# An antibody Fv against a KTSC domain

The target is a KTSC domain-containing protein from Burkholderiaceae.

Target sequence: MQPYRNVAGNSGVTAFEILRDGIRVRFADGRTYLYTYRESGRTHVEQMKQRARAGRGLSSYISQTHVPYADKTDRRHD

Starting Fv, with heavy chain (HC) and light chain (LC) each numbered sequentially: VH: QVQLQQSGAELSKPGASVKMSCKASGYTFTYHAMHWIKQRPGQGLEWIGYIDPDVGYTEYNQNFKDKATLTADKSSSTAYMELSSLTSEDSAVYYCARLGNSTSYWGQGTTLTVSS VL: DIQLTQSPSSLAVSAGDNVTMSCKSSQSLTLYPIGMDQLAWYQQKPGQSPKLLIYWASNRASGVPDRFTGSGSGTDFTLTISRVQVEDLAIYYCHQMYNGQTFGGGTKLEIK

This is the structural model for those sequences.
């Protein structure tokens, strides 16, 4: 995963991984969520990828639109 | 050590413009937004906006869109705020700040006085 | 736009008292999917810049005494100061970063 830039300083997201048909997002509690075209919708996934690359707006997008996730992992350690 | 050093006090007349600065040190300037906050005498804190100094992206409080302009100079690690069409309502202390979830760093404030 | 309403606007207490102050948000500050609340508390002493006290609603920032306690969730948040000290004279602001940036109107604490 690559670090999320968190430009504004207010994000609950710490890292992300761009996939062909999805995106993985790690949050401040250490949990990782998988979002896919199938479970989350292509529009949401592409909006999330754009915000992830920009380093801003990803956490608020997920929270305000309640993007459904395909999978969740417990707290992990790199 | 993170430090935000703001420019000195300003005395201006109504209708003029003023540009104040915030010089950052102790961190990579382009990695973090610079926020600006207004505080009128005896009043609370009012968020103005932020700039992403890496790409120049800005967000503003709606109340300041026609009042404030945020810019940054990467080479000097300095953020700027320009206030236009000054009125007595613009008399305040202005802070620059790097705001984070678990840490924050604030400049010492720049006092602007607008008088006839 | 998210509005934060603080109460009371001011209060005066004796050193050693316990105090509470409220911050109410016009909408939930709970981050989906992790369930953390993006509400902070700041202290501003006379003549000083604001200082972060509490983040994520209940976590104390580095160096903040344990007599400062943040609690609440969703739309309703509380800052509690136990055994208030003379140096706690300040204005206390809540701050949200859930969507945009908003400060509450502040609660002024005076020590008799």
């Amino acid at each position: 995963m690559q670090p999320y830039r968190n430009v504004a300083g207010n994000s609950g997201v710490t890292a992300f991984e761009i996939l062909r048909d999805g995106i993985r997002v790690r949050f401040a509690d250490g949990r990782t969520y998988l979002y896919t075209y199938r479970e989350s919708g292509r529009t949401h996934v592409e909006q999330m990828k754009q915000r992830a690359r920009a380093g801003r707006g990803l956490s608020s997008y997920i929270s305000q639109t309640h993007v459904p996730y395909a999978d969740k992992t417990d707290r992990r350690h790199d | 050590q993170v430090q935000l050093q703001q420019s000195g006090a300003e005395l201006s007349k109504p209708g003029a413009s003023v540009k104040m600065s915030c010089k950052a040190s102790g961190y990579t300037f382009t990695y973090h937004a610079m926020h600006w906050i207004k505080q009128r005498p005896g009043q609370g804190l009012e968020w103005i906006g932020y700039i992403d100094p890496d790409v120049g992206y800005t967000e503003y409080n709606q109340n300041f869109k026609d009042k404030a302009t945020l810019t940054a100079d990467k080479s000097s690690s300095t953020a700027y705020m320009e206030l236009s069409s000054l009125t007595s309502e613009d008399s305040a202390v202005y802070y620059c700040a790097r705001l984070g979830n678990s840490t924050s760093y604030w400049g010492q404030g720049t006092t602007l006085t607008v008088s006839s | 736009d998210i509005q934060l309403t603080q109460s009371p606007s001011s209060l005066a207490v004796s050193a050693g008292d316990n105090v509470t102050m409220s911050c109410k948000s016009s909408q939930s500050l709970t981050l989906y999917p992790i369930g953390m609340d993006q509400l902070a508390w700041y202290q501003q002493k006379p003549g000083q810049s604001p200082k972060l006290l509490i983040y994520w609603a209940s976590n104390r920032a580095s160096g903040v005494p344990d007599r400062f306690t943040g609690s609440g969730s969703g739309t309703d948040f509380t800052l509690t100061i136990s055994r208030v000290q003379v140096e706690d004279l300040a204005i206390y602001y809540c701050h949200q970063m859930y969507n945009g940036q908003t400060f509450g109107g502040g609660t002024k604490l005076e020590i008799k």

Every structure and outcome here comes from computational prediction, with nothing measured at the bench.

## Heavy-chain loops and their light-chain neighbors

The first variant combines HC Y31W and HC D52N. HC Y31 grazes target R5 and V7, while HC D52 rests against V7 and forms salt bridges with target R5 and R56. Carrying both, the Fv is predicted to bind more weakly than the parent sequence. The tryptophan finds no stable contact, and the asparagine keeps only V7, although HC D54 now pairs with R5. The lost charge may be responsible, but the substitutions are not separated.

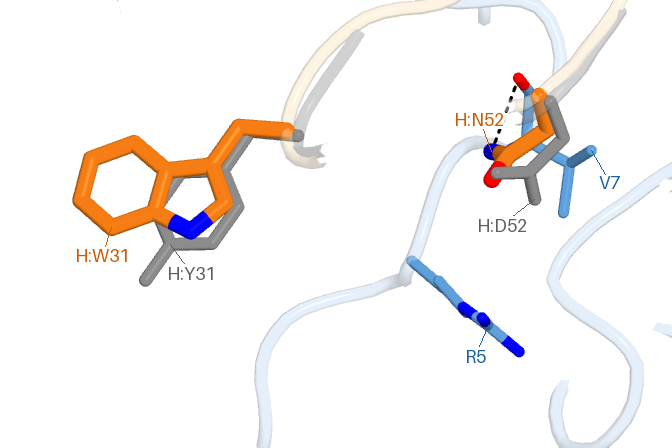
HC D52N and HC Y31W near target R5 and V7, with the old binder overlaid on the new pose, old side chains gray, new ones orange and target residues blue. In every panel, a dashed line is a polar contact in that particular model; only those that persist from model to model count as bonds in the text.

HC V55T and LC M36L replace residues that brush target R56 and D29, respectively. The pair is predicted to be affinity-neutral. The threonine skims target R5, the leucine makes no lasting contact, and HC D52 loses its bridge to R56. Both positions seem peripheral, and that bridge looks dispensable.

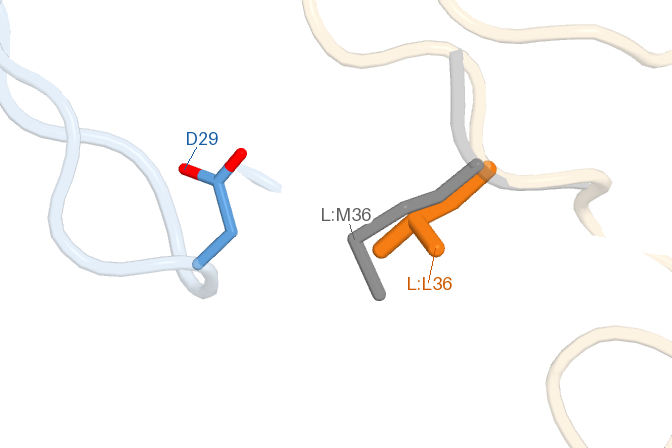
LC M36L beside target D29.

Next come HC A33Y and LC M97Y. HC A33 lies against target V7, sharing a backbone hydrogen bond, and LC M97 contacts target N10 and bonds to it through its own backbone. With these included, the Fv is expected to underperform the parent sequence. The tyrosines touch target N6 and N10, but both original bonds disappear, as do the contacts of HC H35 and HC Y50 with target A8. Bulky rings probably displace this closely held target loop.

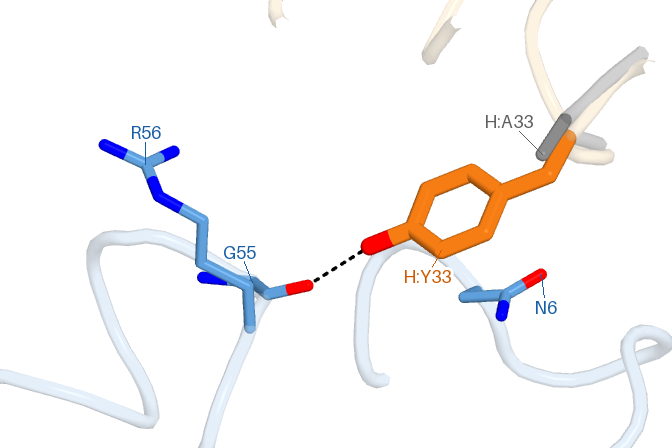
HC A33Y with target N6, G55 and R56, the old binder overlaid on the new pose.

LC Y98F removes the hydroxyl from a CDR-L3 ring that leans on S63 in the target helix. This leaves predicted affinity essentially unchanged. Phenylalanine keeps the contact, so the hydroxyl apparently adds little here.

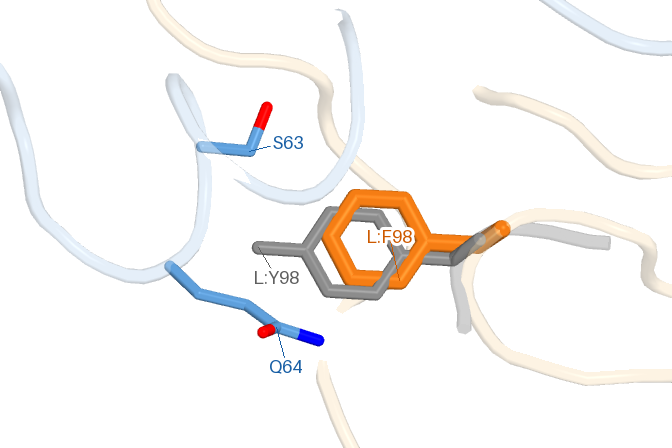
LC Y98F beside target S63 and Q64.

HC Y31L changes only the CDR-H1 tyrosine that grazes target R5 and V7. Predicted affinity is flat. Leucine just reaches R5, suggesting that the interface needs no ring here.

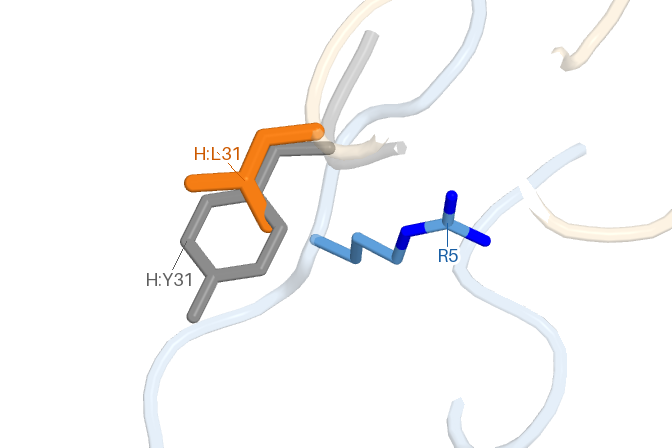
HC Y31L near target R5.

HC Y57R accompanies HC N101R. HC Y57 lies against target R56, while HC N101 in CDR-H3 contacts target N10 and hydrogen-bonds to the backbone of G9 and S11. Together they compromise modelled affinity. HC R101 keeps those bonds and adds one to target V13, but leaves N10. HC R57 puts positive charge beside target R56, whose bridge to HC D52 breaks. Repulsion is a plausible cause, though either arginine could contribute.

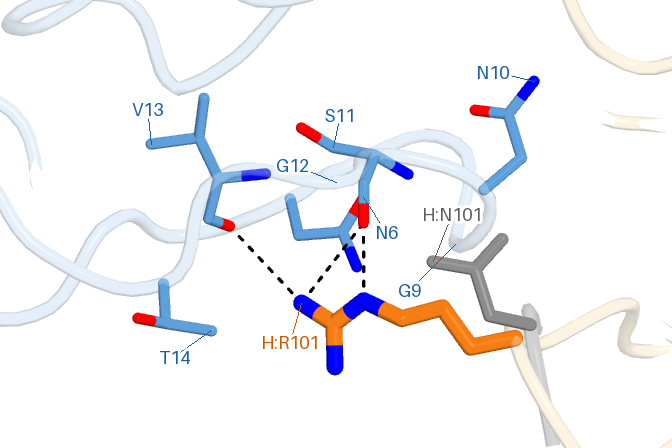
HC N101R with target N6 and G9 through T14.

## Around the target helix and the R5–G12 loop

LC Y98H again replaces the ring resting on target S63. The resulting Fv probably binds much like the parent sequence. Histidine only skims target S60 and S63, so close packing here seems optional at this stage.

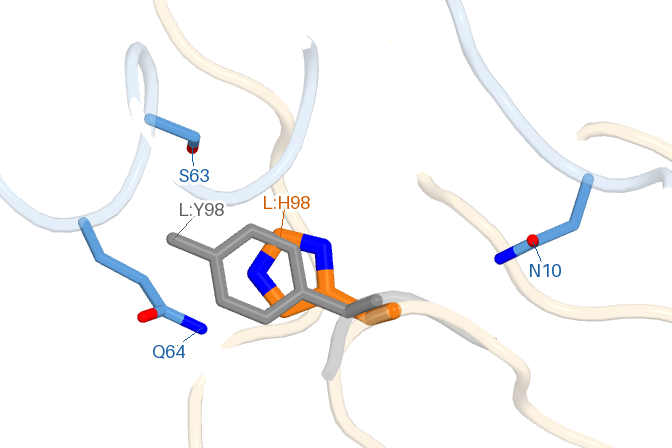
LC Y98H with target N10, S63 and Q64.

LC Q38T shortens a residue that touches target N10 and hydrogen-bonds to its backbone. The prediction classes it as affinity-neutral. Threonine loses the bond and hardly reaches N10, which other binder residues may hold well enough.

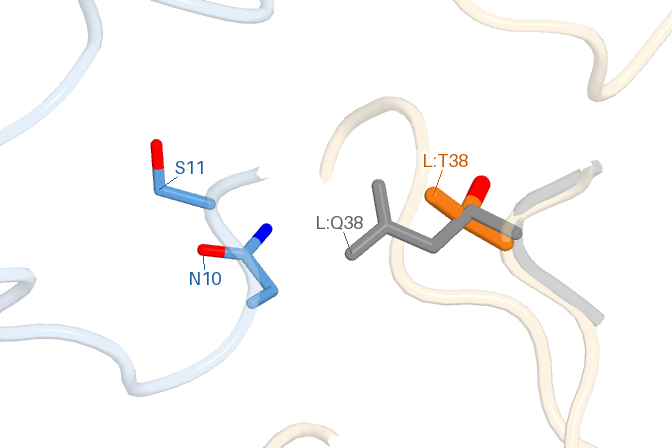
LC Q38T near target N10 and S11.

HC D54L replaces a CDR-H2 aspartate in faint contact with target R5. With leucine, the Fv is expected to track the parent sequence closely. The new side chain settles against R5, perhaps trading a loose electrostatic attraction for packing of similar value. None of the variants so far is carried forward.

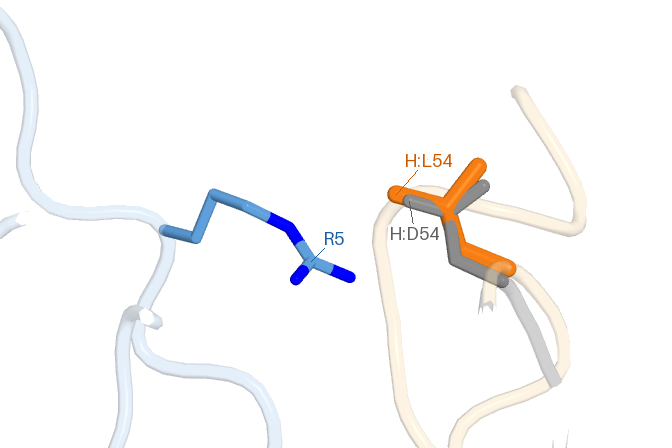
HC D54L beside target R5.

## CDR-L1 and CDR-L3

LC I34F alters a CDR-L1 residue that contacts target F27, on a strand, and D29, in the adjoining loop. It raises predicted affinity, and this variant becomes the parent sequence. The ring keeps both partners and extends to target G12 and A28, while LC W56 lets go of G12 and HC N101 loses its packing with N10. A broad aromatic face probably covers this patch better than branched isoleucine does.

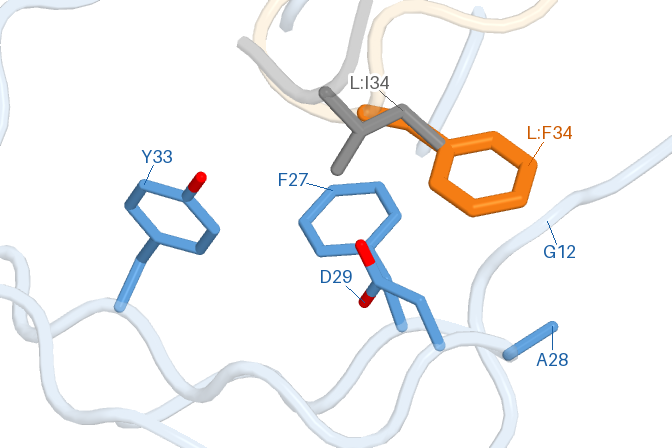
LC I34F among target G12, F27, A28, D29 and Y33.

LC L31I is paired with LC M97R. LC L31 brushes target S59 and S63, and LC M97 holds target N10 through packing and a backbone bond. Computed affinity goes up, and both substitutions are kept. Isoleucine remains marginal, whereas arginine preserves the N10 contacts and adds hydrogen bonds to the backbone of target A8 and G9. HC N101 also regains N10. A long, flexible donor suits exposed backbone carbonyls, making arginine the likelier contributor, although it is never tested alone.

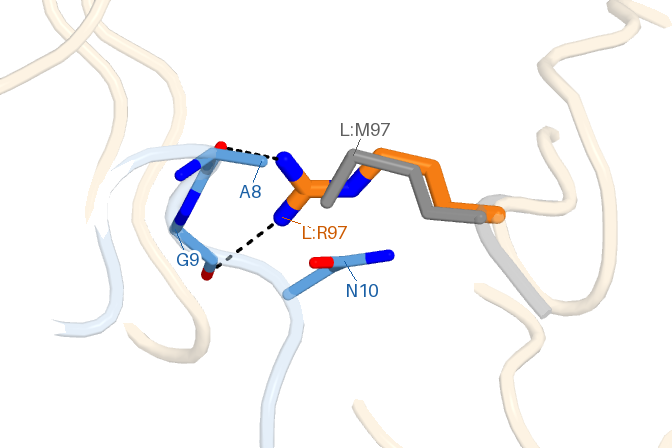
LC M97R with target A8, G9 and N10.

HC N101T comes with LC Y98L. The asparagine engages target G9, N10 and S11, and the tyrosine now hydrogen-bonds to target S63 and touches Q64. Introduced together, they reduce predicted affinity, so the parent sequence stays. Threonine bonds only to G9, and leucine scarcely meets the helix. Given the earlier tolerance at LC 98, the shorter reach at HC 101 is suspect, though the tyrosine may matter more by now.

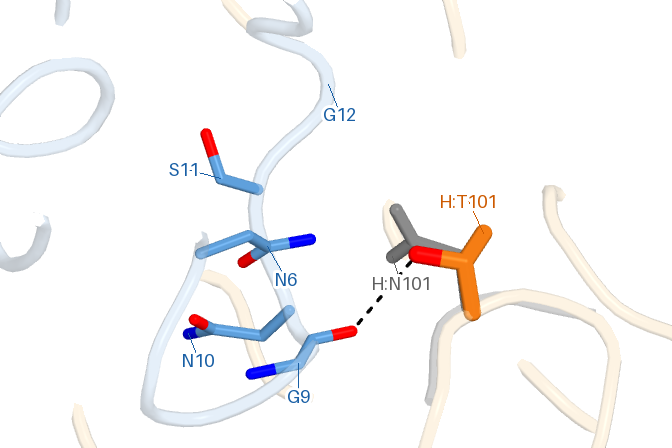
HC N101T with target N6 and G9 through G12.

LC Q38N and LC N99K change the glutamine bonded to the target N10 backbone and an asparagine that now only grazes target Q64. Carrying both, the Fv is predicted to be a stronger binder and becomes the parent sequence. LC N38 keeps the bond with less packing, and LC K99 lies against Q64. Lysine's longer reach to the helix may explain the gain, but neither substitution is isolated.

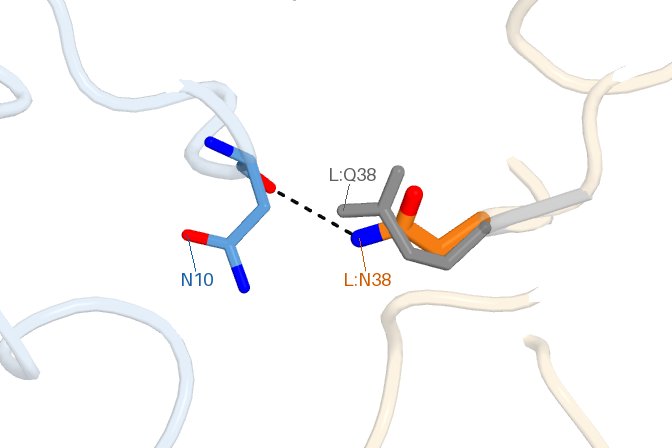
LC Q38N beside target N10.

## The target strands and the V7–S11 stretch

HC D52V is combined with LC P33N. HC D52 by now contacts only target V7, and LC P33 sits against target F27 and Y33. The pair is predicted to be strongly affinity-reducing and is dropped. Valine keeps V7, and asparagine keeps both rings while adding hydrogen bonds to target R31, Y33 and Y35. Elsewhere, HC A33 loses its packing with V7 and LC Y98 releases target Q64. These contacts hardly explain so large a fall. Losing proline's rigidity or aspartate's charge might.

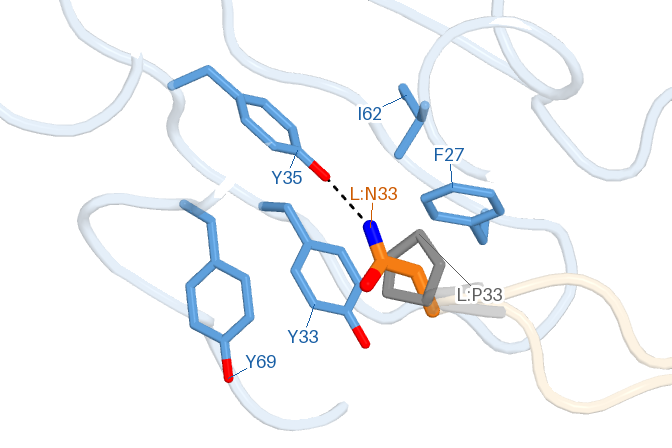
LC P33N among target F27, Y33, Y35, I62 and Y69.

HC G100R adds a side chain where CDR-H3 just brushes target G9. The Fv is expected to match the parent sequence, which is retained. Arginine contacts target N6 and G9 and bonds to the N6 backbone, but the cost of ordering a flexible side chain may cancel the benefit.

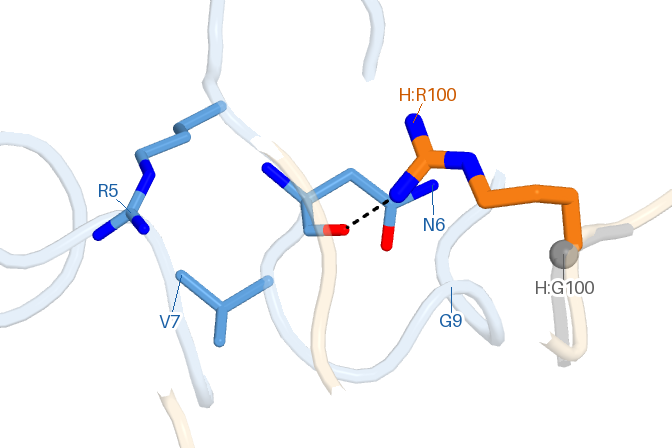
HC G100R with target R5, N6, V7 and G9.

HC A33G and LC N38L remove the methyl group touching target V7 and the amide bonded to target N10. Predicted affinity holds steady, and neither is adopted. Glycine preserves the backbone bond to V7, leucine only skims N10, and LC Y98 loses its bonds to the helix. HC 33 thus seems to work mainly through its backbone.

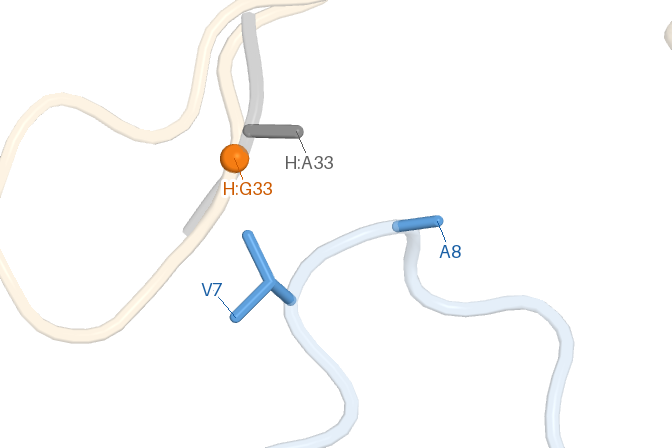
HC A33G beside target V7 and A8.

HC N101Y is paired with LC F34Y. HC N101 engages target G9 through S11, while LC F34 covers target G12, F27, A28 and D29 and bonds through its backbone to target R31. Computed affinity falls sharply, and the variant is set aside. HC Y101 keeps only the G9 bond, and LC Y34 loses G12 and A28. The bulkier CDR-H3 residue, the added hydroxyl or both may fit poorly against the target loop.

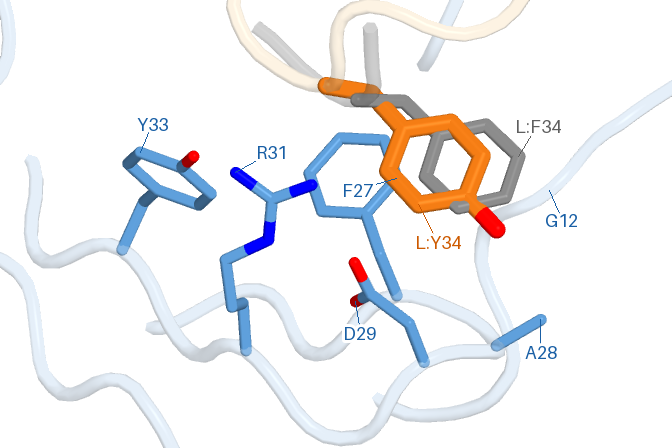
LC F34Y among target G12, F27, A28, D29, R31 and Y33.

## The whole interface

The best design carries LC L31I, I34F, Q38N, M97R and N99K with an unchanged heavy chain. It is predicted to bind far better than the starting Fv, with a confidently modelled interface.

Final sequence: VH: QVQLQQSGAELSKPGASVKMSCKASGYTFTYHAMHWIKQRPGQGLEWIGYIDPDVGYTEYNQNFKDKATLTADKSSSTAYMELSSLTSEDSAVYYCARLGNSTSYWGQGTTLTVSS VL: DIQLTQSPSSLAVSAGDNVTMSCKSSQSLTIYPFGMDNLAWYQQKPGQSPKLLIYWASNRASGVPDRFTGSGSGTDFTLTISRVQVEDLAIYYCHQRYKGQTFGGGTKLEIK

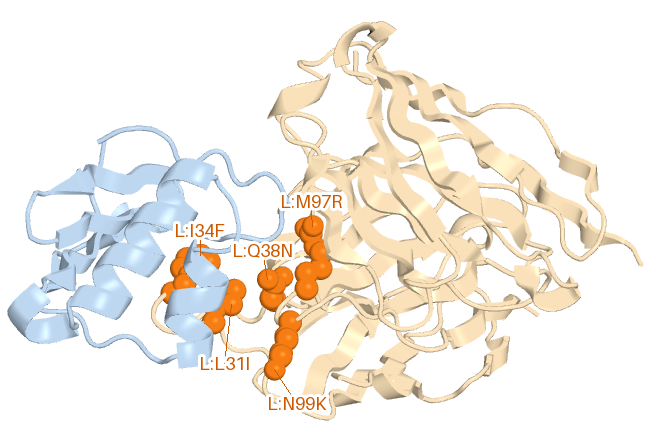
The final complex, with the target pale blue, the binder pale orange and side chains that differ from the start as orange spheres.

The predictions favor gripping the target's V7–S11 stretch by its backbone, using a small residue at HC 33, histidine at HC 35, asparagine at HC 101 and arginine at LC 97. On the target's F27 patch they favor phenylalanine at LC 34, the only gain traced to a single substitution, beside the original LC P33. Along the target helix, the preferred design keeps LC Y32 and Y98 and reaches Q64 with LC K99. HC 31, 54 and 100 and LC 38 appear more forgiving.

The changes to avoid all come from paired substitutions, so individual blame is uncertain. The predictions disfavor tyrosines at HC 33 and LC 97, positive charge facing target R56, a hydroxyl on LC F34, and replacement of HC D52, HC N101 or LC P33.